The target is the EthD domain-containing protein from Brachybacterium endophyticum.

Target sequence: MFPVSMASSVPQAWNASPRSTPWSNTCADSSAFRFRWVRRNPIRIPGAEPMYRMTILYPMPPDPIAFRHHYLEHHIPLAKKMKGLRRWRLHWLDDDPRDPSPWILVADLCTEDQDAMNRMLASPEGAAARADVATFATQPVQFLRGEEQEVDPS

Starting minibinder sequence: QIDYAKLDLDKMSEDELVDLIIRLQKEQEEAYEQGRDYSDLLASYYRVKNQLQRAKEKSEEERRELLQ

In silico complex, binder last:
């Protein structure tokens, strides 16, 4: 059962930060420096190869039912046209009436590396997916990007 | 069927308000699946959630005054 919640009293803290910083301008002076680990004939273990992940945090919308159905029925088929996506996981967040969630969904999109992510997002298919987000997620969406690292819990 | 517009929410406990929220969520999903309009259910859902939030704030205020 998917949690469905909307509260006009949801804190404004998950709106776009009023103290916006140029989150992309710090790369203007950096040379691309990558540590490359080369393995000949690597053993295939789930999660053994590092991937690049973009995490998308969707704020709780005014109509959670409409959000969920648009995402599943329209957004996913559209976004599947993007090339380079290696893994895509959805975390539909619990929403307790006594402790309402400010977020409805966390989506993790993984590509082979950062260059692959950038090419995928810059493609016509990436642009179409981003445009669709604007039609159903009218409150500020958070995008977080970086290297994924797995920790063996044993 | 509950007529949510006629409920006196001020007389309901937090537990009762939580139960209403859960019921309203379920009824909204059922209406969607049946192609029925659920705008009134959605409006009632927010009215009950706002009441629950006010009840929680009142309880927290009373607790702070007790601790002074």
């Amino acid at each position: 059962m998917f949690p469905v919640s909307m509260a006009s009293s949801v804190p404004q803290a998950w709106n776009a930060s009023p103290r916006s910083t140029p989150w992309s301008n710090t790369c203007a002076d950096s040379s691309a420096f990558r540590f490359r680990w080369v393995r000949r004939n690597p053993i295939r273990i789930p999660g053994a190869e590092p991937m690049y992940r973009m995490t998308i945090l969707y704020p709780m919308p005014p109509d959670p039912i409409a959000f969920r159905h648009h995402y599943l029925e329209h957004h996913i088929p559209l976004a599947k046209k993007m090339k380079g996506l290696r893994r895509w996981r959805l975390h539909w967040l619990d929403d307790d009436p006594r402790d309402p969630s400010p977020w409805i969904l966390v989506a993790d999109l993984c590509t082979e590396d950062q260059d692959a992510m950038n090419r995928m997002l810059a493609s016509p298919e990436g642009a179409a997916a981003r445009a669709d987000v604007a039609t159903f997620a009218t409150q500020p969406v958070q995008f977080l990007r970086g290297e994924e690292q797995e920790v063996d819990p044993s | 069927q509950i007529d949510y517009a006629k409920l006196d929410l001020d007389k309901m406990s937090e537990d009762e308000l939580v139960d209403l929220i859960i019921r309203l969520q379920k009824e909204q999903e059922e209406a969607y699946e049946q192609g029925r309009d659920y705008s009134d259910l959605l409006a009632s859902y927010y009215r009950v959630k706002n009441q629950l939030q006010r009840a929680k704030e009142k309880s927290e205020e009373e607790r702070r005054e007790l601790l002074q």

All structures here, and all verdicts on whether binding rises, falls or holds steady, are computed rather than measured.

Are the binder replacements Gln25Leu and Leu42Lys likely to reinforce the interaction with the target? No, they are predicted to undermine it badly. In the starting design, Gln25 on the first helix only grazes the target's Asp95, while Leu42 on the second rests against its Asp63. A lysine might seem a natural partner for that aspartate, but the variant cannot be placed reliably on the target, and either replacement could be responsible.

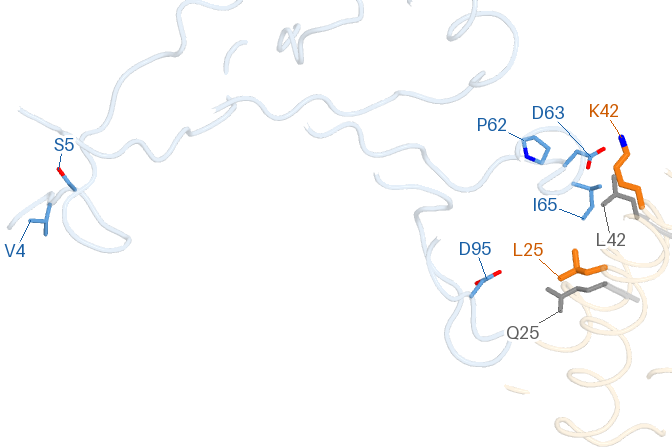
Leu42Lys and Gln25Leu near the target's Asp63, Ile65 and Asp95, with old side chains in gray, new ones in orange and target residues in blue. In every panel, a dashed line is a polar contact in that particular model; the text goes by what most predictions agree on, which may be fewer bonds.

Can Tyr32Thr with Leu42Phe be regarded as beneficial for engaging the target? No, the pair is predicted to be highly detrimental. The binder's Tyr32, on the first helix, lies against the target's Ile65 and His69. Threonine shortens that reach, while phenylalanine puts a bulky ring where leucine meets the target's Asp63. No dependable binding arrangement emerges.

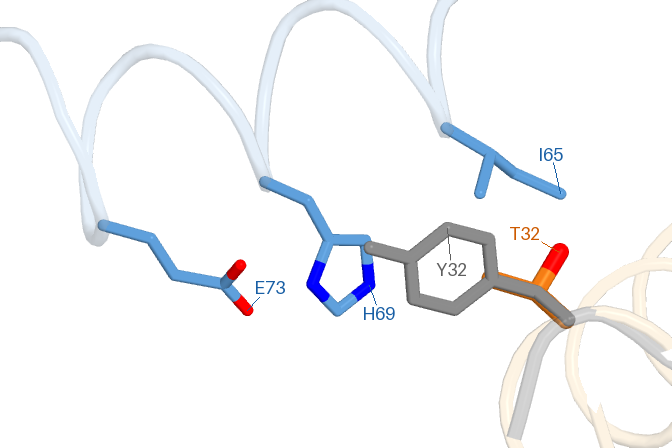
Tyr32Thr laid onto the earlier design's pose, with the target's Ile65, His69 and Glu73.

Is binding enhanced in the variant carrying Glu14Tyr and Leu42Glu? No, predicted binding is greatly diminished. Glu14 on the binder's first helix forms a salt bridge with the target's Arg98, which neutral tyrosine cannot do. Glutamate at 42 also brings a negative charge toward the target's Asp63. Lost attraction and added repulsion are both plausible causes, though the modelled complex is too uncertain to tell.

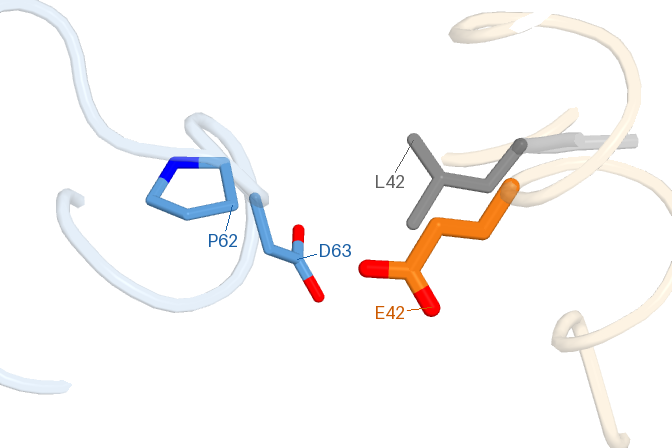
Leu42Glu beside the target's Pro62 and Asp63.

Do Asp15Ile and Tyr32Leu rate as positive, negative or null for affinity? Strongly negative, the prediction says. Asp15 on the binder's first helix also pairs with the target's Arg98, and isoleucine offers neither charge nor hydrogen bonding in return. Leucine at 32 stays hydrophobic but gives up the ring that meets the target's Ile65 and His69. The variant finds no convincing fit, so the starting design remains the current lead.

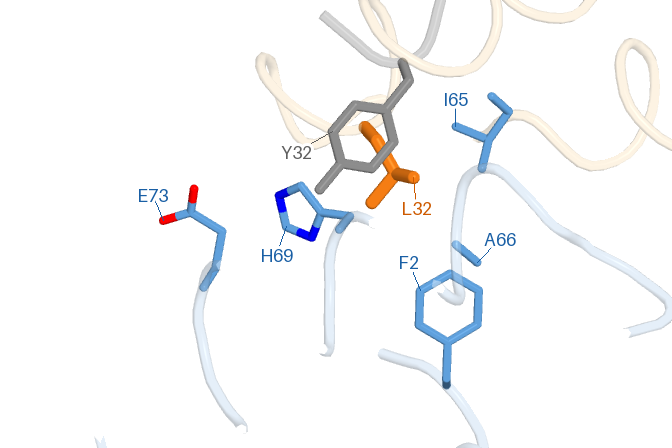
Tyr32Leu with the target's Ile65, Ala66, His69 and Glu73.

How do Tyr32Ala and Tyr45Trp change affinity for the target? They probably raise it. Alanine at 32 gives up the target's His69 and only brushes Ile65. On the binder's second helix, however, Tyr45 goes from skimming the target's Asp95 to a tryptophan that settles against Pro64. Broad aromatic faces suit proline rings, so this contact may explain the gain, although neither replacement is tested alone. Evidently the design can do without tyrosine at 32. Both replacements carry forward into the current lead.

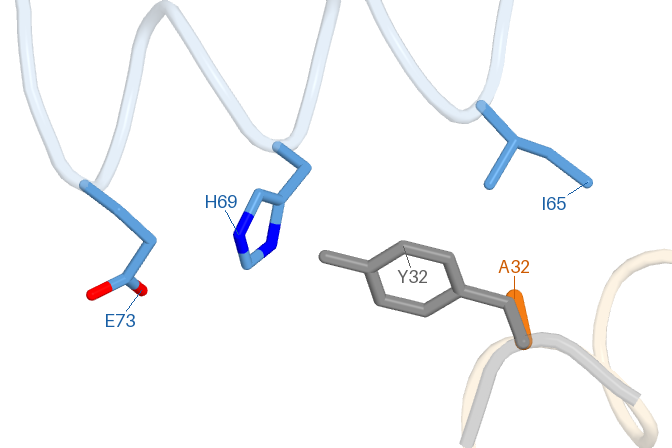
Tyr32Ala with the target's Ile65, His69 and Glu73.

Is the interaction likely to be reinforced by Asp15Asn and Leu52Phe? No, it is likely undermined. Asparagine at binder position 15 still hydrogen bonds to the target's Arg98, but the salt bridge is gone. On the second helix, Leu52 sits against the target's Pro97, whereas phenylalanine leans on Arg98 instead. The predicted setback is milder than the earlier ones and could reflect the missing charge, the shifted contact or both.

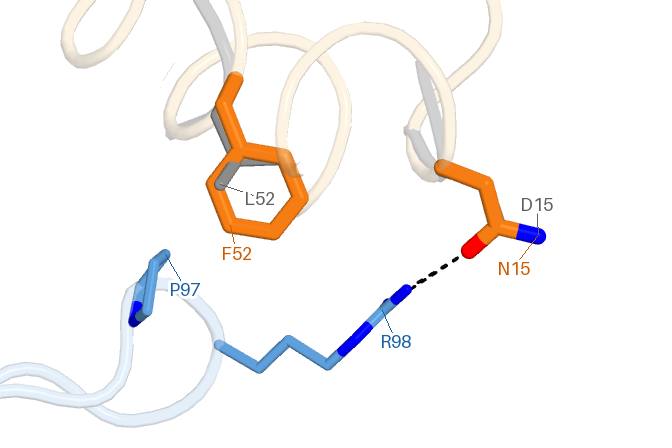
Leu52Phe and Asp15Asn beside the target's Pro97 and Arg98.

Can Gln25Phe and Gln28Met be considered beneficial for engaging the target? Yes, the pair is predicted to help. In the current lead, these two first-helix glutamines do little: Gln25 has no lasting contact, and Gln28 just reaches the target's Ile65. Phenylalanine now covers the target's Pro64 and Ile65, and methionine nestles against Ile65 too. Nonpolar side chains plausibly shield this hydrophobic patch from water better than amides do. The variant becomes the current lead.

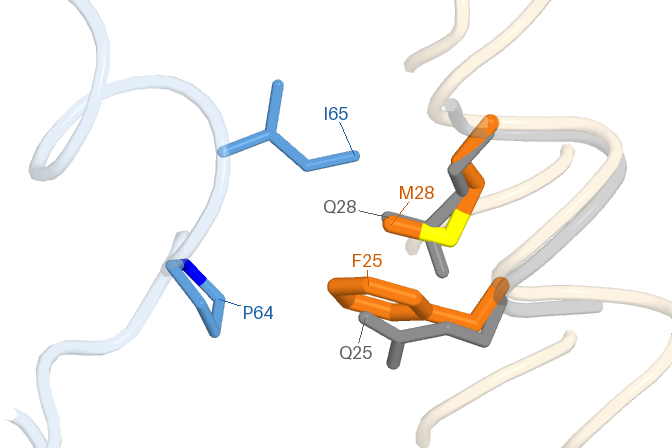
Gln25Phe and Gln28Met beside the target's Pro64 and Ile65.

Do Asp15Arg, Tyr38Arg, Tyr46Glu and Leu52Val together enhance binding? No, it is expected to fall sharply. Arginine at 15 puts a like charge opposite the target's Arg98. The binder's Tyr38, in the loop between its helices, hydrogen bonds to the target's Asp63 and lies against both Asp63 and Ile65, a double role that suits a ring tipped with a hydroxyl. Tyr46 on the second helix rests on the target's Pro62 and hydrogen bonds to its backbone, and valine at 52 has less reach toward Pro97. With all these disturbed, no credible complex is found.

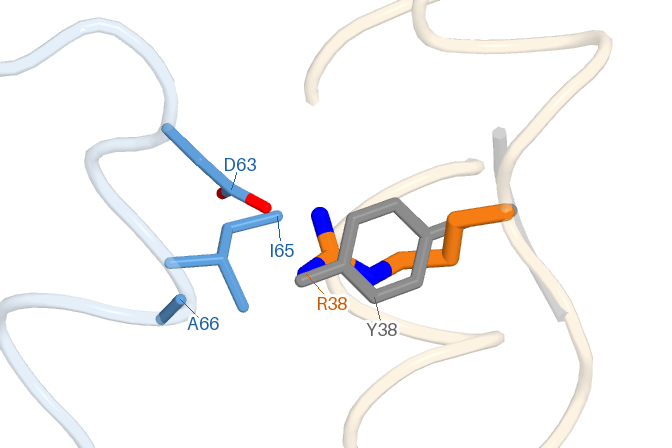
Tyr38Arg laid onto the earlier design's pose, with the target's Asp63, Ile65 and Ala66.

Is the combination of Phe25Met and Met28Phe positive, negative or null for affinity? Most likely negative, and by a wide margin. The binder's two side chains over the target's Pro64 and Ile65 simply trade places, yet the variant has no trustworthy placement. Since the overall composition is identical, shape seems to matter here as well as hydrophobicity, with the ring fitting at 25 and the flexible chain at 28.

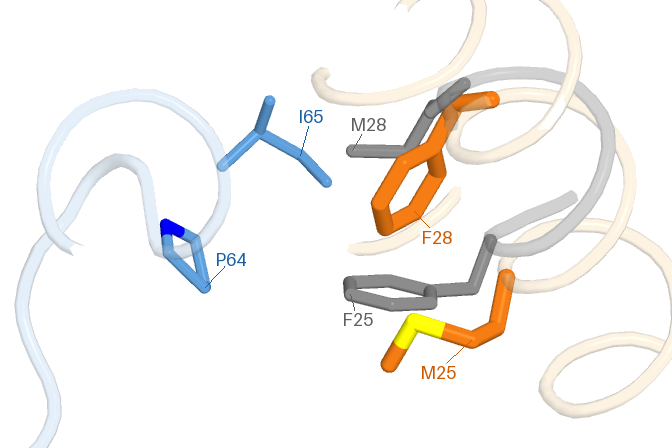
Phe25Met and Met28Phe beside the target's Pro64 and Ile65.

What do Phe25Leu, Glu29Gln, Tyr38Met and Lys56Met do to affinity? They probably lower it a great deal. The binder's Phe25, Glu29 and Tyr38 all touch the target's Ile65, and these replacements remove both rings, along with the hydroxyl that bonds to the target's Asp63. On the second helix, methionine also lacks the amino group through which Lys56 can hydrogen bond to the backbone of the target's Arg98. The model settles on no clear arrangement, leaving the individual costs unknown.

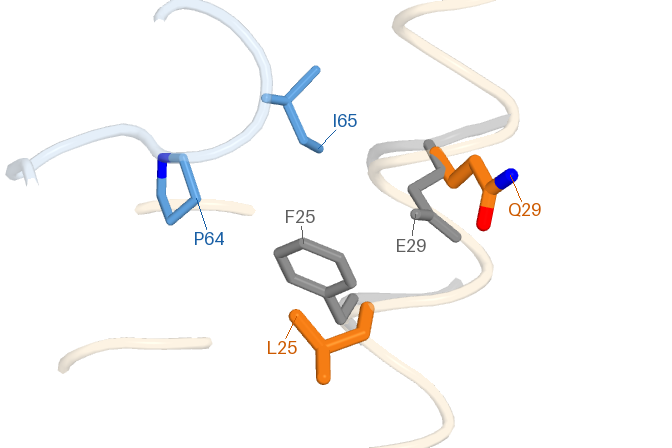
Phe25Leu and Glu29Gln laid onto the earlier design's pose, with the target's Pro64 and Ile65.

Are Asp15Trp, Met28Tyr, Trp45Val and Tyr46Glu likely to reinforce the interaction? No, they are likely to weaken it severely. The binder loses the charge that pairs with the target's Arg98, the broad ring on Pro64 and the tyrosine at Pro62, while a stiff ring replaces the pliable methionine at Ile65. Any of these could explain why the variant cannot be docked with confidence.

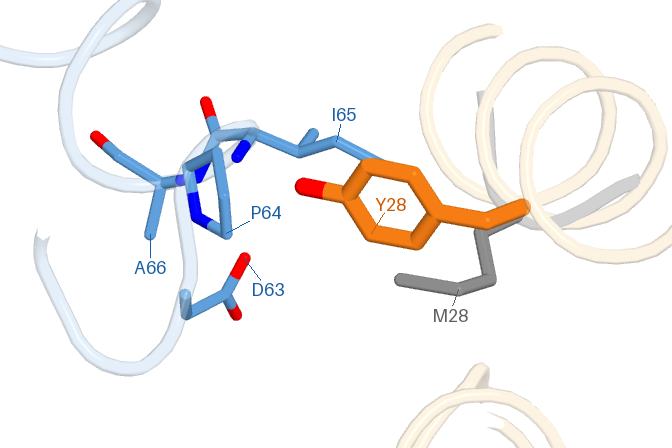
Met28Tyr laid onto the earlier design's pose, with the target's Asp63, Pro64, Ile65 and Ala66.

Can Ile22Tyr, Leu24Ile, Leu42Asn and Tyr46Asn be regarded as beneficial? Yes, the set is predicted to improve binding. On the binder's first helix, tyrosine at 22 lies against the target's Pro97, which isoleucine hardly reached, while position 24 stays out of steady contact. Asn42 keeps the contact with the target's Asp63, and a small neutral amide may suit that acidic neighbor. Asn46 gives up the tyrosine's nonpolar contact with the target's Pro62 but preserves the backbone hydrogen bond. The binder's unchanged Lys49 also gains a salt bridge to the target's Asp95. The credit cannot be divided, and all four replacements enter the current lead.

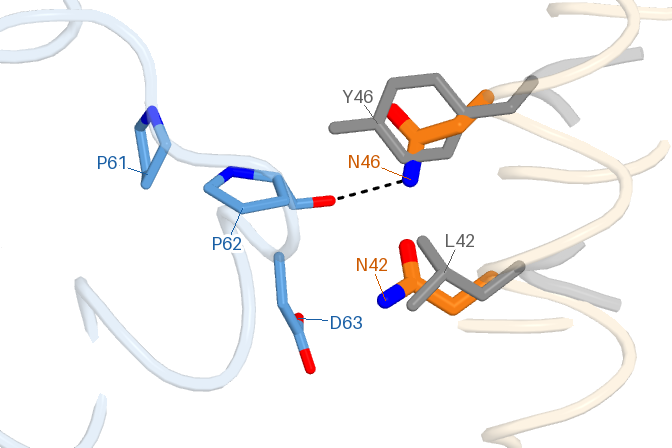
Tyr46Asn and Leu42Asn beside the target's Pro61, Pro62 and Asp63.

Is binding enhanced by the Gln34Ala and Ala55Val variant? No, predicted binding is essentially unaltered. Neither position, 34 on the binder's first helix or 55 on its second, makes steady contact with the target before or after, which probably explains the tolerance. A salt bridge reappears between the binder's Glu14 and the target's Arg98 but brings no clear benefit, and the current lead stays as it is.

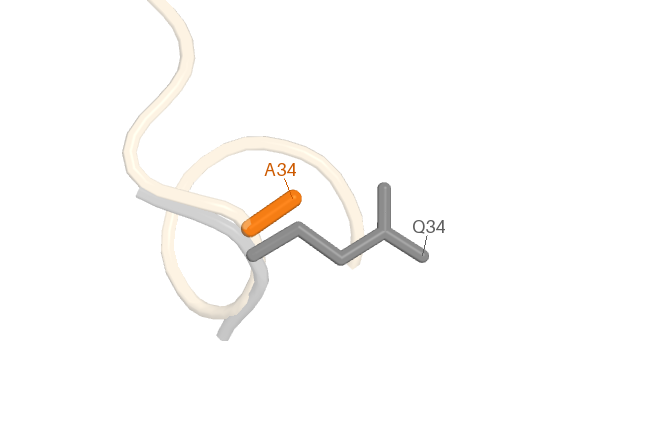
Gln34Ala, with no target residue close enough to be drawn.

Should Ile21Ala, Glu29Leu, Ala32Tyr and Asn42Asp be rated positive, negative or null for affinity? Very negative, most likely. Alanine trims away most of the first-helix side chain that meets the target's Pro97. Binder positions 29 and 32, which only skim the target's Ile65 in the current lead, become larger or more hydrophobic. Aspartate at 42 keeps asparagine's shape but, like the earlier glutamate, may be repelled by the target's Asp63. This step yields no reliable complex in which to check.

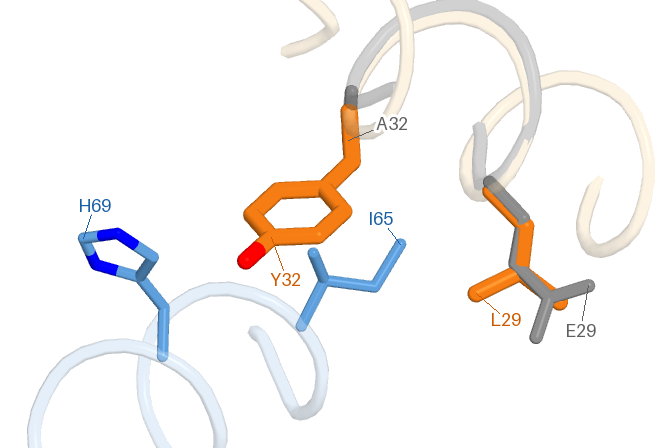
Ala32Tyr and Glu29Leu laid onto the earlier design's pose, with the target's Ile65 and His69.

How do Val18Ala, Tyr22Ile, Asn42Leu and Lys56Asn affect affinity? They probably reduce it substantially. On the binder's first helix, Val18 touches the target's Pro97 and Arg98, but alanine keeps only Arg98. The shorter Asn56 loses the hydrogen bond to that arginine's backbone and merely brushes Arg98 and Asp99. The restored Ile22 and Leu42 still meet the target's Pro97 and Asp63, respectively, but the bridge from the binder's Lys49 to the target's Asp95 disappears. A looser hold along this target loop is the likeliest explanation.

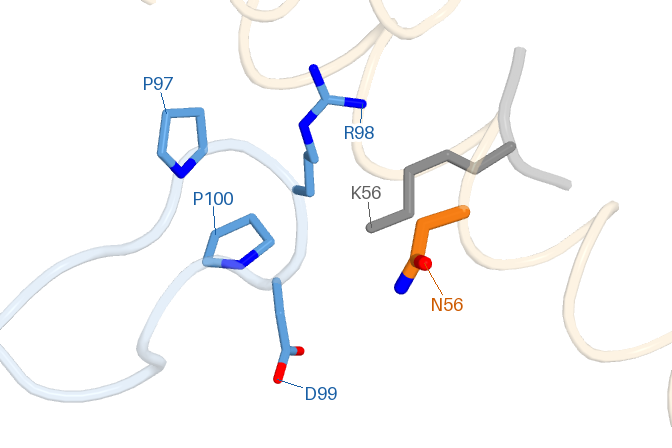
Lys56Asn with the target's Pro97, Arg98, Asp99 and Pro100.

Is the interaction likely to be strengthened by Ala32Gly and Lys49Asp? No, it is expected to suffer greatly. Aspartate at 49, on the binder's second helix, turns a salt bridge with the target's Asp95 into a meeting of like charges. Glycine at 32 forfeits only a faint touch on the target's Ile65, but it tends to destabilize helices. Either effect could account for the lack of a well-defined complex.

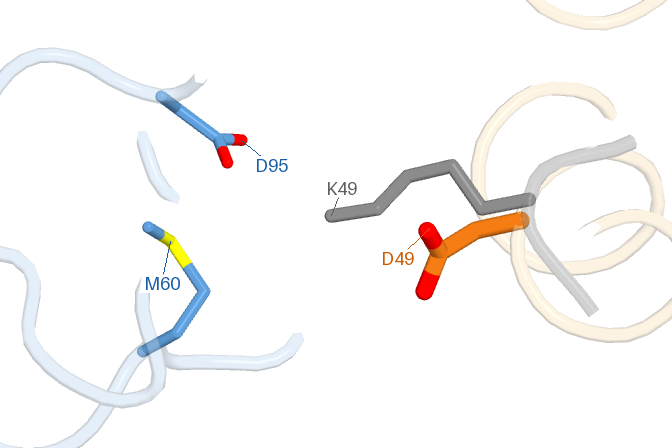
Lys49Asp beside the target's Met60 and Asp95.

The best design overall is therefore the current lead from the twelfth step. It carries Ile22Tyr, Leu24Ile, Gln25Phe, Gln28Met, Tyr32Ala, Leu42Asn, Tyr45Trp and Tyr46Asn, has a confidently modelled interface and is predicted to bind far better than the starting design.

Final sequence: QIDYAKLDLDKMSEDELVDLIYRIFKEMEEAAEQGRDYSDLNASWNRVKNQLQRAKEKSEEERRELLQ

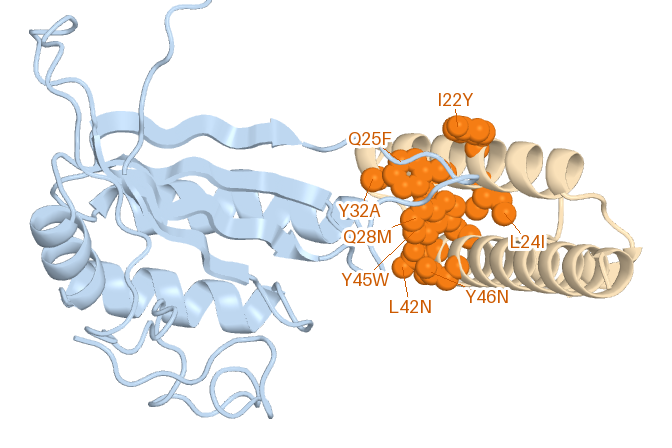
The whole final complex, with the target in pale blue, the binder in pale orange and side chains that differ from the start as orange spheres.

The predictions favor a binder that holds two parts of this target, although every step combines replacements, so each preference is an inference. At the target's Pro62 to Ile65, they favor shaped hydrophobic cover from the binder's Phe25, Met28 and Trp45, with a small alanine at 32. Around it sit neutral polar groups: Tyr38 and Asn42 at the target's Asp63, and a hydrogen bond donor at 46 for the backbone of Pro62.

Along the target's loop from Asp95 to Arg98, they favor surrounding Pro97 with the binder's Val18, Ile21, Tyr22 and Leu52. Charges should be complementary, with the binder's Asp15 facing Arg98 and its Lys49 facing Asp95, while its long Lys56 reaches the backbone of Arg98.

The changes to avoid, judging by the variants that lose ground, are removing or reversing the charges at binder positions 15 and 49, placing acids at 42 or 46, moving the ring from 25 to 28, and shrinking the side chains around the target's Pro64 and Pro97.